Student: A phenylalanine on one of the target's helices faces the antibody in this site. The target is a helix-turn-helix domain protein from Cyanophyceae: MGYVRLKIRELAEQRGWTLKDVANRSGVNYNTVRSYVQRGALNTVDLSAVFKIAQAFEVTLEELVEVVED

The starting binder is an antibody Fv: VH: EVQLVESGPALVKPTQTLTLTCSFSGFSLSDDPTIISWIRQPPGKALEWLALIISDKDSEYITYSSSLKTRLTISKDTSKSQVVLTMTNMDPVDTATYYCARMPDEDTVPDEDGGLWGRGTLVTVSS VL: QPVLTQPPSASGTPGQRVTISCSGSSSNIGVTAVSWYQQVPGTAPKLLIYGNNKRRSGVPDRFSGSKSATSASLAISGLQSEDEADYYCAALDLSEGFALVFGGGTKLTVL

Here is the predicted structure of the unmutated complex.
Amino acid sequence: MGYVRLKIRELAEQRGWTLKDVANRSGVNYNTVRSYVQRGALNTVDLSAVFKIAQAFEVTLEELVEVVED
Amino acid sequence: EVQLVESGPALVKPTQTLTLTCSFSGFSLSDDPTIISWIRQPPGKALEWLALIISDKDSEYITYSSSLKTRLTISKDTSKSQVVLTMTNMDPVDTATYYCARMPDEDTVPDEDGGLWGRGTLVTVSS
Amino acid sequence: QPVLTQPPSASGTPGQRVTISCSGSSSNIGVTAVSWYQQVPGTAPKLLIYGNNKRRSGVPDRFSGSKSATSASLAISGLQSEDEADYYCAALDLSEGFALVFGGGTKLTVL
């Protein structure tokens, strides 16, 4: 069906950030950030982590989260 | 110990605005992201989510039930340890027990902070 | 609107195992943690399970939760008469700005 993804890689590229930079700026563990950009369906996301990543990019949760139709 | 208590009027007339206050203790809205929700339950019916606020020291994120969003406003007062819900244009179908609750965090276990609900407050909307 | 689907009722006899299903979608159960609440009539809901399968402190280990794809399940083994209550599943839905979604509730009767 459809799925949900986080636009972390796109937002990081727009700012010239690595995934390590995303982790450092958000305070979210690097492995967690990496898991959120992996290919395929996300497992269970931590809402606190998603909120912190959105704050680091200075975007809304709606701008970070993408609902993809099949 | 974490506690949440709802307060507000027990009786509201149709068209009036309802204001409910969630007073809490045992945690702060400024330390870690905290999710506070308002949920209602009409007598004998299922739980219905109304609004939530995700709160951190310098920021917040608010969402509303899509069917009710034009009637709802949620806000926080960190210094008073309160979250307030306002619902305009009340109607008899809005008669329900109103709850505030702190949502469980996947990482918050086994403490008493997440997943706790207030006792609820019955609001009757009647002429 | 995404709505979590639960059977409206379930039943069992003391000592049996009962399961309560909760069906959702890729934007809620598929990507966010499932919680389960017990509500005894006349009282506020109480958290039983969070994080898909973690029991809240003080909840007997005969309650267990699981999740597979976009569905979740609450299992109650060794059913007891005090387990007679309403049970709700809940999850956050990411498709409409982080809405909280509930199931319609399951009334469990202990025969």

How should I read the trials?

Tutor: Every structure and binding outcome here is a computer prediction, not a measurement. HC and LC mark the binder's heavy and light chains, each numbered sequentially; all other residues are the target's. Each trial is compared with the parent, the best design so far.

Student: Is there any binding benefit from HC Asp56Gly, HC Tyr61Ser and LC Val31Arg?

Tutor: None; they're a predicted liability. HC Tyr61 packs against target Phe51, Leu61 and Glu62, hydrogen-bonding to the glutamate. Serine loses Glu62, and HC Gly56 all but leaves Phe51. LC Arg31 trades packing on Leu42 and Val45 for a hydrogen bond to Val4's backbone. Lost packing may outweigh that bond.

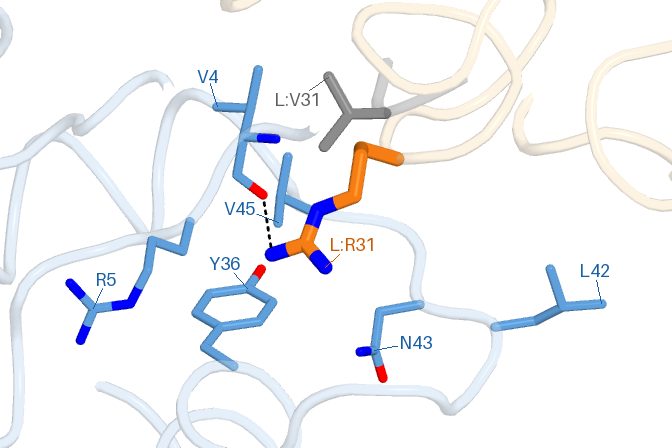
LC Val31Arg near target Val4, Leu42 and Val45, with the old side chain gray, the new orange and target residues blue. These views use one predicted model apiece and draw its polar contacts as dashes; the text counts only contacts that most of the models share.

Student: What is the expected affinity change for HC Ile35Leu, HC Tyr61Leu, LC Ser95Gly and LC Gly97Asn?

Tutor: A large decrease, with no reliable binding arrangement. HC Ile35 normally rests on target Leu47, while both LC positions only graze the target. Removing the tyrosine's ring and hydroxyl is a plausible cause, but unproven here.

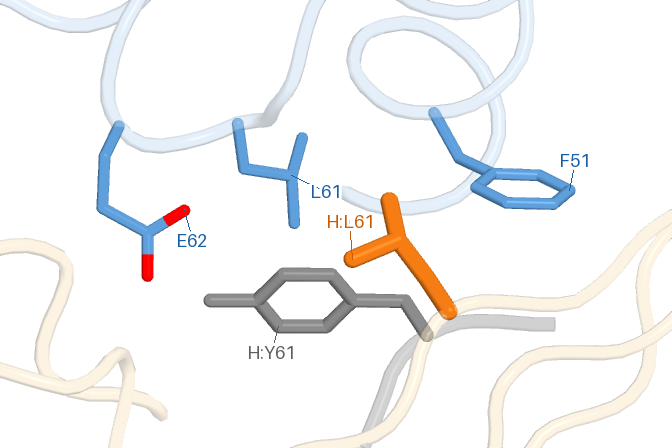
HC Tyr61Leu with target Phe51, Leu61 and Glu62.

Student: Are HC Tyr61Thr, LC Leu94Met and LC Phe98Arg gain-of-affinity substitutions?

Tutor: No, predicted affinity falls sharply, and placement becomes uncertain. In the parent, LC Leu94 meets target Val4, and LC Phe98 sits among Leu47, Val50, Leu61 and Val65. Putting a charge in that oily patch while also losing the tyrosine is probably costly.

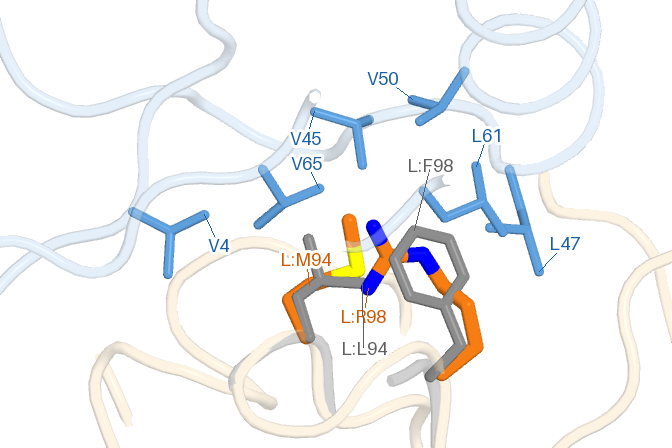
LC Phe98Arg and LC Leu94Met, laid onto the parent's pose, near target Val4, Leu47, Leu61 and Val65.

Student: Is a variant with HC Pro33Gly, LC Ser26Thr, LC Thr32Asn and LC Leu94Phe worth pursuing?

Tutor: No, it's modelled to bind worse. HC Gly33 gives up proline's packing on target Ser48, Phe51 and Lys52. LC Thr26 replaces a hydrogen bond to Gly2 with packing on Tyr3, and LC Asn32 stays marginal. LC Phe94 adds Val45 and Val65, but LC Phe98 loses Leu47, perhaps through crowding.

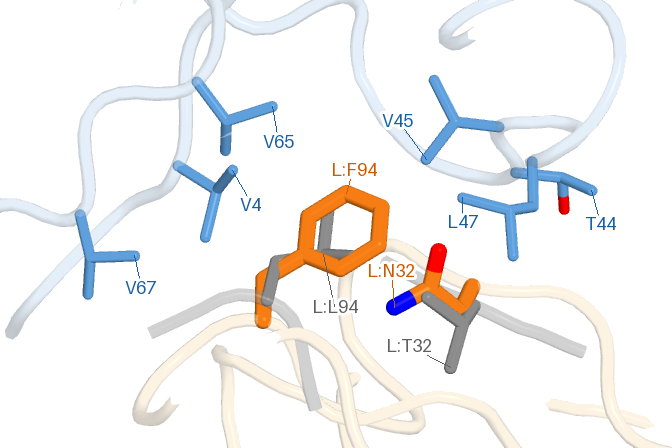
LC Leu94Phe and LC Thr32Asn near target Val4, Thr44, Val45 and Val65.

Student: Any binding benefit from HC Asp105Thr?

Tutor: No predicted benefit, and no real harm. The aspartate lies near target Asp46, a like charge. Threonine removes that pairing but only brushes Asp46, apparently offering little new.

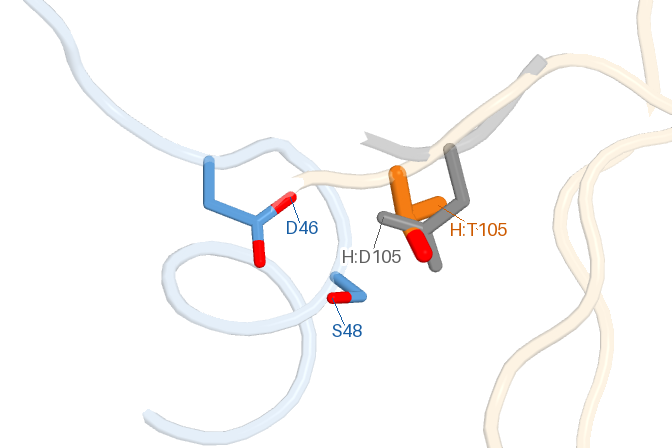
HC Asp105Thr beside target Asp46 and Ser48.

Student: What affinity change is expected for LC Thr32Val?

Tutor: A decrease. Threonine lightly touches target Thr44 and Val45; valine does likewise and also skims Asn43. These contacts don't explain the loss.

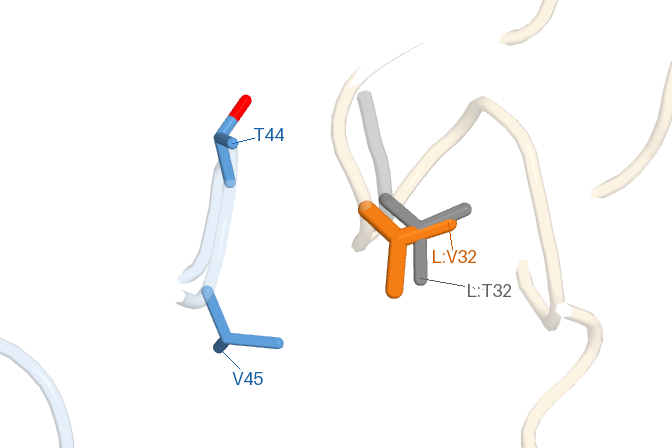
LC Thr32Val beside target Thr44 and Val45.

Student: Do HC Asp107Glu, LC Val31Ile and LC Phe98Ile gain affinity?

Tutor: No, they reduce predicted affinity. HC Glu107 gains packing and a backbone hydrogen bond with target Asp46, though the like charges remain close. LC Ile31 adds Val4. LC Ile98, however, loses Val50 and Val65, which may outweigh those gains.

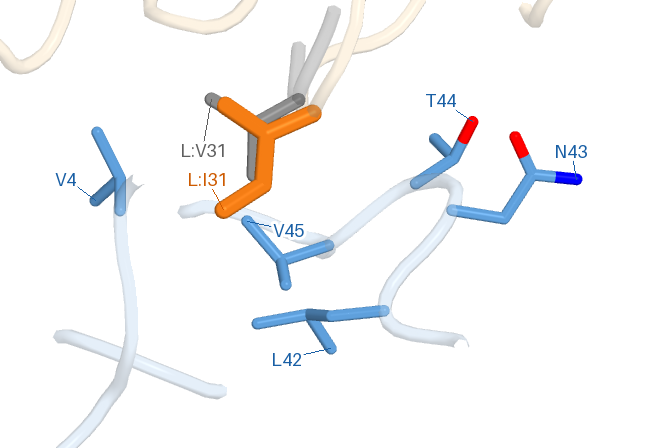
LC Val31Ile near target Val4, Leu42 and Val45.

Student: Is the combination of HC Pro33Val, HC Ile35Val, LC Val31Ile and LC Ala33Gly worth pursuing?

Tutor: Yes, it's predicted to bind better, and becomes the parent. The HC valines keep their predecessors' contacts, but the binder shifts. LC Ile31 moves from target Leu42 and Val45 to Gly2, Tyr3, Val4 and Val67. Where alanine only grazed Thr44, LC Gly33 hydrogen-bonds through its backbone to Leu42's backbone and to Asn43.

HC Pro104 gains packing on Val45, and HC Asp105 and Asp107 escape Asp46, although LC Ser26 loses its bond to Gly2. Lacking a side chain, glycine may let the loops approach closely, but no substitution earns sole credit.

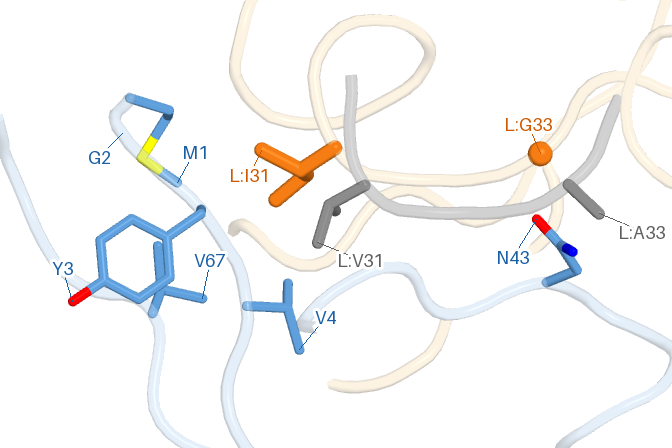
LC Val31Ile and LC Ala33Gly near target Tyr3, Val4, Asn43 and Val67, with the earlier binder laid onto the variant's pose.

Student: Does HC Asp105Thr bring any benefit on this parent?

Tutor: None; here it's a predicted liability. Both residues make only glancing contacts near target Ser48, but the binder moves. HC Pro104 loses Val45, and LC Ile31 loses Tyr3 and Val67. New contacts, including a salt bridge from HC Asp107 to target Lys52, apparently don't compensate.

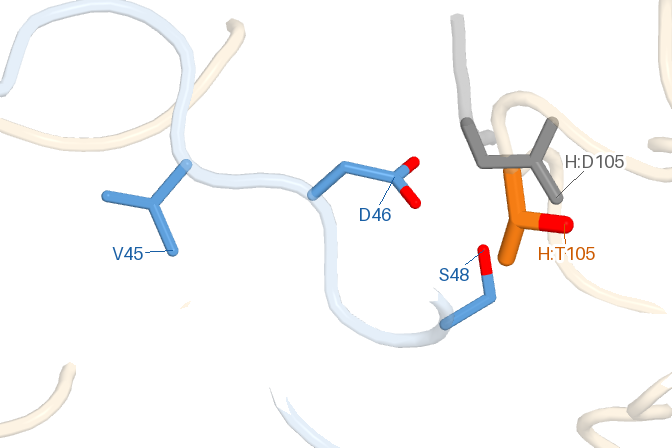
HC Asp105Thr near target Val45, Asp46 and Ser48.

Student: What is the expected affinity change for LC Phe98Trp?

Tutor: A large decrease. Phenylalanine now packs on target Leu42, Leu61 and Val65. Tryptophan keeps Val65 but otherwise turns to Val45, Leu47 and Val50. The binder shifts, breaking LC Gly33's bond to Leu42 and returning HC Asp105 and Asp107 to Asp46. The larger ring seems incompatible with the parent's fit.

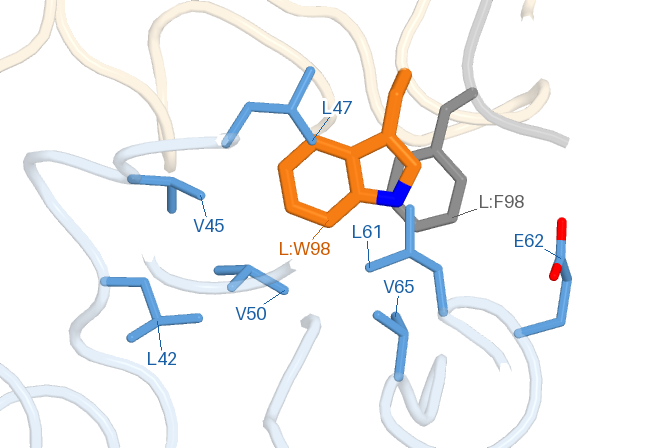
LC Phe98Trp among target Leu42, Leu47, Leu61 and Val65.

Student: Is LC Ile31Val a gain-of-affinity substitution?

Tutor: No, computed affinity is about the same, so isoleucine stays. Valine keeps target Gly2, Tyr3 and Val4 but loses Val67, suggesting that this extra reach matters little.

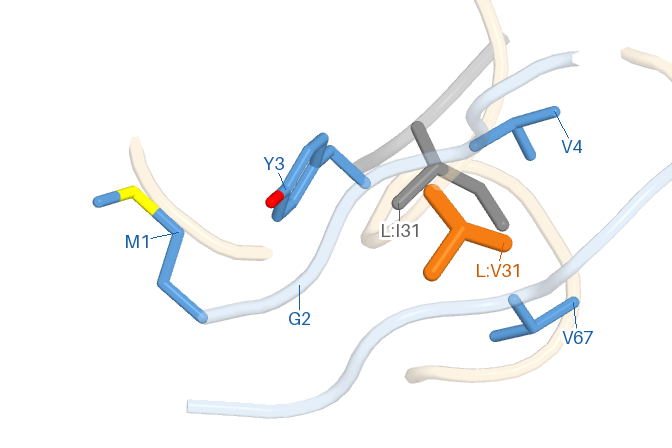
LC Ile31Val near target Gly2, Tyr3, Val4 and Val67.

Student: Is HC Tyr61Leu alone worth pursuing?

Tutor: No, it's predicted to bind far worse. Leucine still meets target Phe51 and Leu61 but loses both packing and hydrogen bond with Glu62. The binder slips, bringing HC Asp107 near Asp46. Hydrophobic contact alone seems insufficient, consistent with the earlier tyrosine replacements.

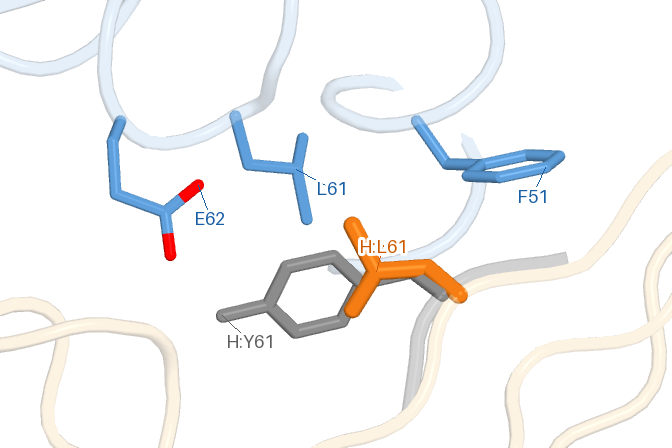
HC Tyr61Leu with target Phe51, Leu61 and Glu62.

Student: Any binding benefit from HC Pro104Ala, HC Asp105Ser, LC Ile31Val and LC Gly33Ala?

Tutor: None; modelled binding is weaker. HC Ser105 gains a hydrogen bond to target Asp46, but HC Ala104 leaves Thr44 and Val45, and LC Val31 packs only on Val4. LC Ala33 rests on Thr44 without glycine's bonds to Leu42 and Asn43. That supports a role for glycine without isolating it.

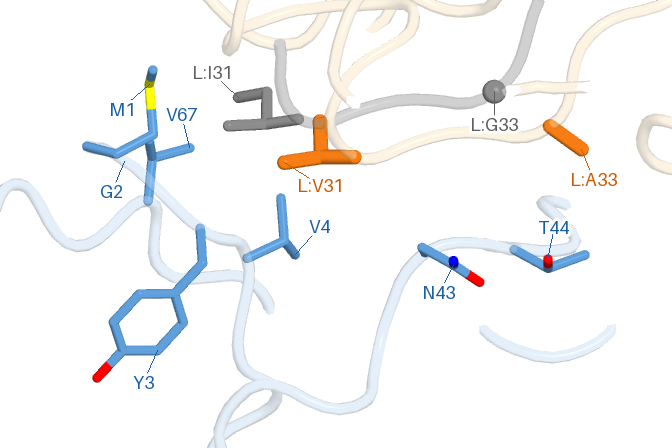
LC Ile31Val and LC Gly33Ala near target Val4, Asn43 and Thr44.

Student: What affinity change is expected for HC Ile54Gly, HC Asp56Pro, HC Asp105Gly and LC Leu92His?

Tutor: A steep decrease, with no dependable model of the complex. In the parent, HC Ile54 covers target Leu47 and Phe51, and LC Leu92 covers Leu42, Thr44 and Leu47; the aspartates are peripheral. Glycine and polar histidine probably leave Leu47 poorly covered, and proline may distort its loop.

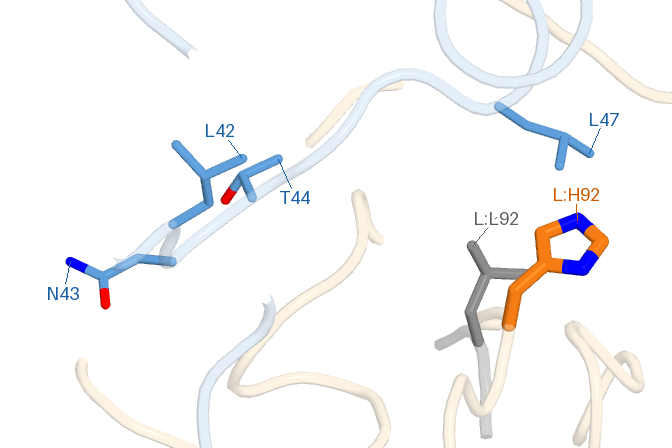
LC Leu92His near target Leu42, Asn43, Thr44 and Leu47.

Student: Do HC Ile54Arg, HC Asp56Asn, HC Glu60Asp and HC Tyr61Arg gain affinity?

Tutor: No, predicted affinity drops greatly, and no convincing arrangement emerges. HC Asp56 and Glu60 only skim target Phe51, whereas the isoleucine and tyrosine pack against it. Charged arginines likely suit that surface badly, even with Glu62 nearby.

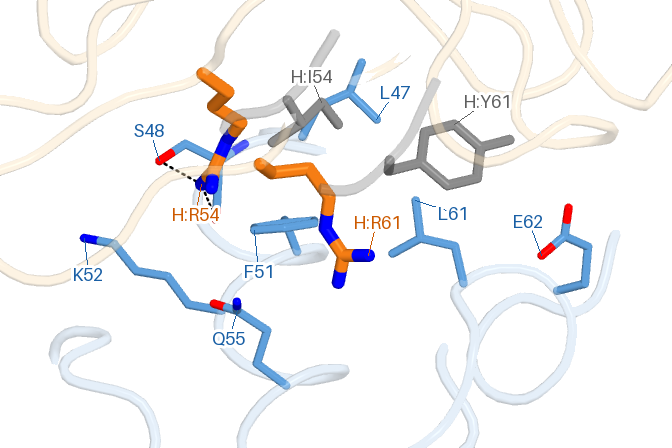
HC Ile54Arg and HC Tyr61Arg near target Leu47, Phe51, Leu61 and Glu62.

Student: Is HC Ser55Ala worth pursuing?

Tutor: Yes, it's predicted to bind better, and carries forward. Neither residue makes lasting contact with the target, so contacts offer no explanation. It might steady the loop bearing HC Ile54 and Tyr61.

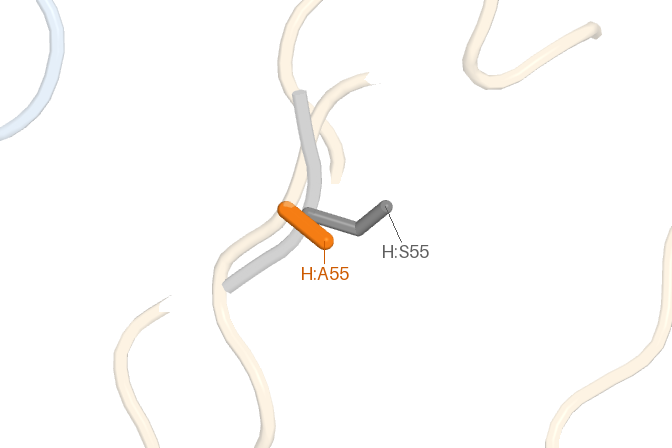
HC Ser55Ala, with no target residue close enough to be drawn.

Student: Any binding benefit from LC Phe98Ile alone?

Tutor: None; it's a major predicted liability. Isoleucine keeps target Leu61 and gains Leu47, but loses Leu42 and Val65. The binder shifts, HC Pro104 loses its packing, and HC Asp105 and Asp107 approach Asp46 again. Together with tryptophan, this suggests the patch selects for shape as well as hydrophobicity.

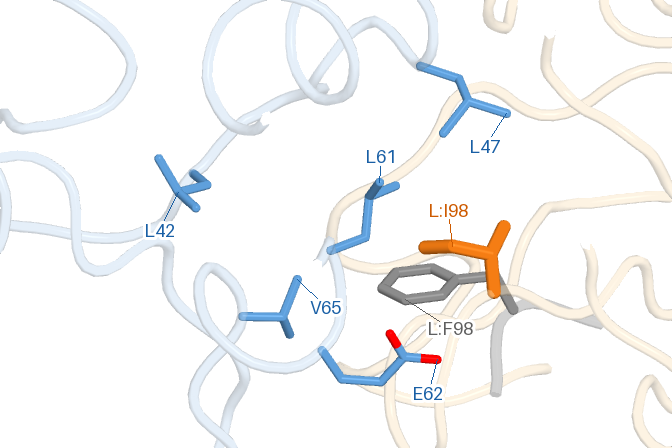
LC Phe98Ile among target Leu42, Leu47, Leu61 and Val65.

Student: What is the expected affinity change for HC Pro104Ala, HC Asp105Thr and HC Gly115Glu?

Tutor: An increase, making this the parent. HC Thr105 packs on target Ser48, which aspartate only grazed. HC Ala104 loosens proline's hold on Thr44 and Val45, and neither residue at HC 115 makes steady contact. Threonine alone didn't help earlier parents, so the gain may depend on the surrounding substitutions reshaping the loop.

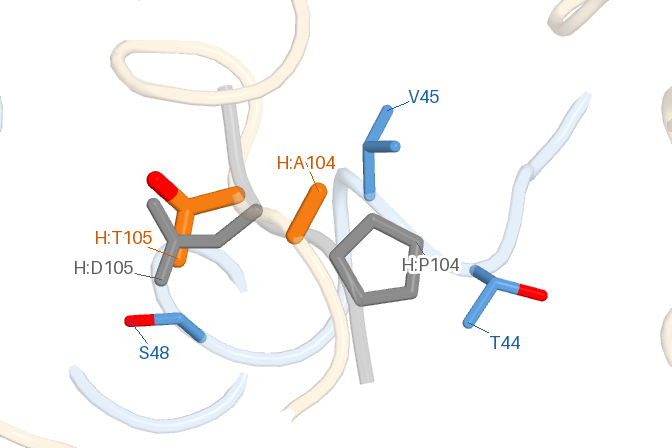
HC Pro104Ala and HC Asp105Thr near target Thr44, Val45 and Ser48.

Student: Which design is best overall?

Tutor: That last one, with a confidently modelled interface and far better predicted binding than the start. It carries HC Pro33Val, Ile35Val, Ser55Ala, Pro104Ala, Asp105Thr and Gly115Glu, plus LC Val31Ile and Ala33Gly.

Its sequence is: VH: EVQLVESGPALVKPTQTLTLTCSFSGFSLSDDVTVISWIRQPPGKALEWLALIIADKDSEYITYSSSLKTRLTISKDTSKSQVVLTMTNMDPVDTATYYCARMATEDTVPDEDGELWGRGTLVTVSS VL: QPVLTQPPSASGTPGQRVTISCSGSSSNIGITGVSWYQQVPGTAPKLLIYGNNKRRSGVPDRFSGSKSATSASLAISGLQSEDEADYYCAALDLSEGFALVFGGGTKLTVL

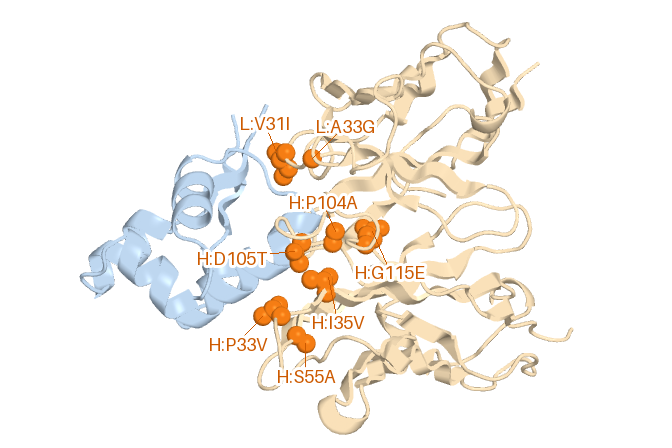
The whole final complex, with the target pale blue, the binder pale orange and side chains differing from the start as orange spheres.

Student: So what does this target want from a binder?

Tutor: The predictions favor close-fitting cover for its hydrophobic surface. The clearest preferences are tyrosine at HC 61, packing on target Phe51 and Leu61 while hydrogen-bonding to Glu62, and phenylalanine at LC 98, against Leu42, Leu61 and Val65. Aliphatic side chains at HC 33, 35 and 54 and LC 92 cover Phe51 and Leu47, though these were only changed in groups.

The favored arrangement also has glycine at LC 33, bonding to the target's Leu42 and Asn43, and isoleucine or valine at LC 31 against Tyr3 and Val4. Alanine is preferred to serine at HC 55, while threonine at HC 105 depends on context. Polar contacts complete the final model: HC Asp32 with target Lys52, HC Ser59 with Gln55, and HC Glu106 with Tyr36 and Val45's backbone.

The predictions argue against replacing either aromatic anchor, stripping side chains from around Phe51, or putting charges on the hydrophobic patch. Acidic residues near target Asp46 often accompany the poorer arrangements, but HC Glu106 remains there in the best design, so the overall fit appears to matter more.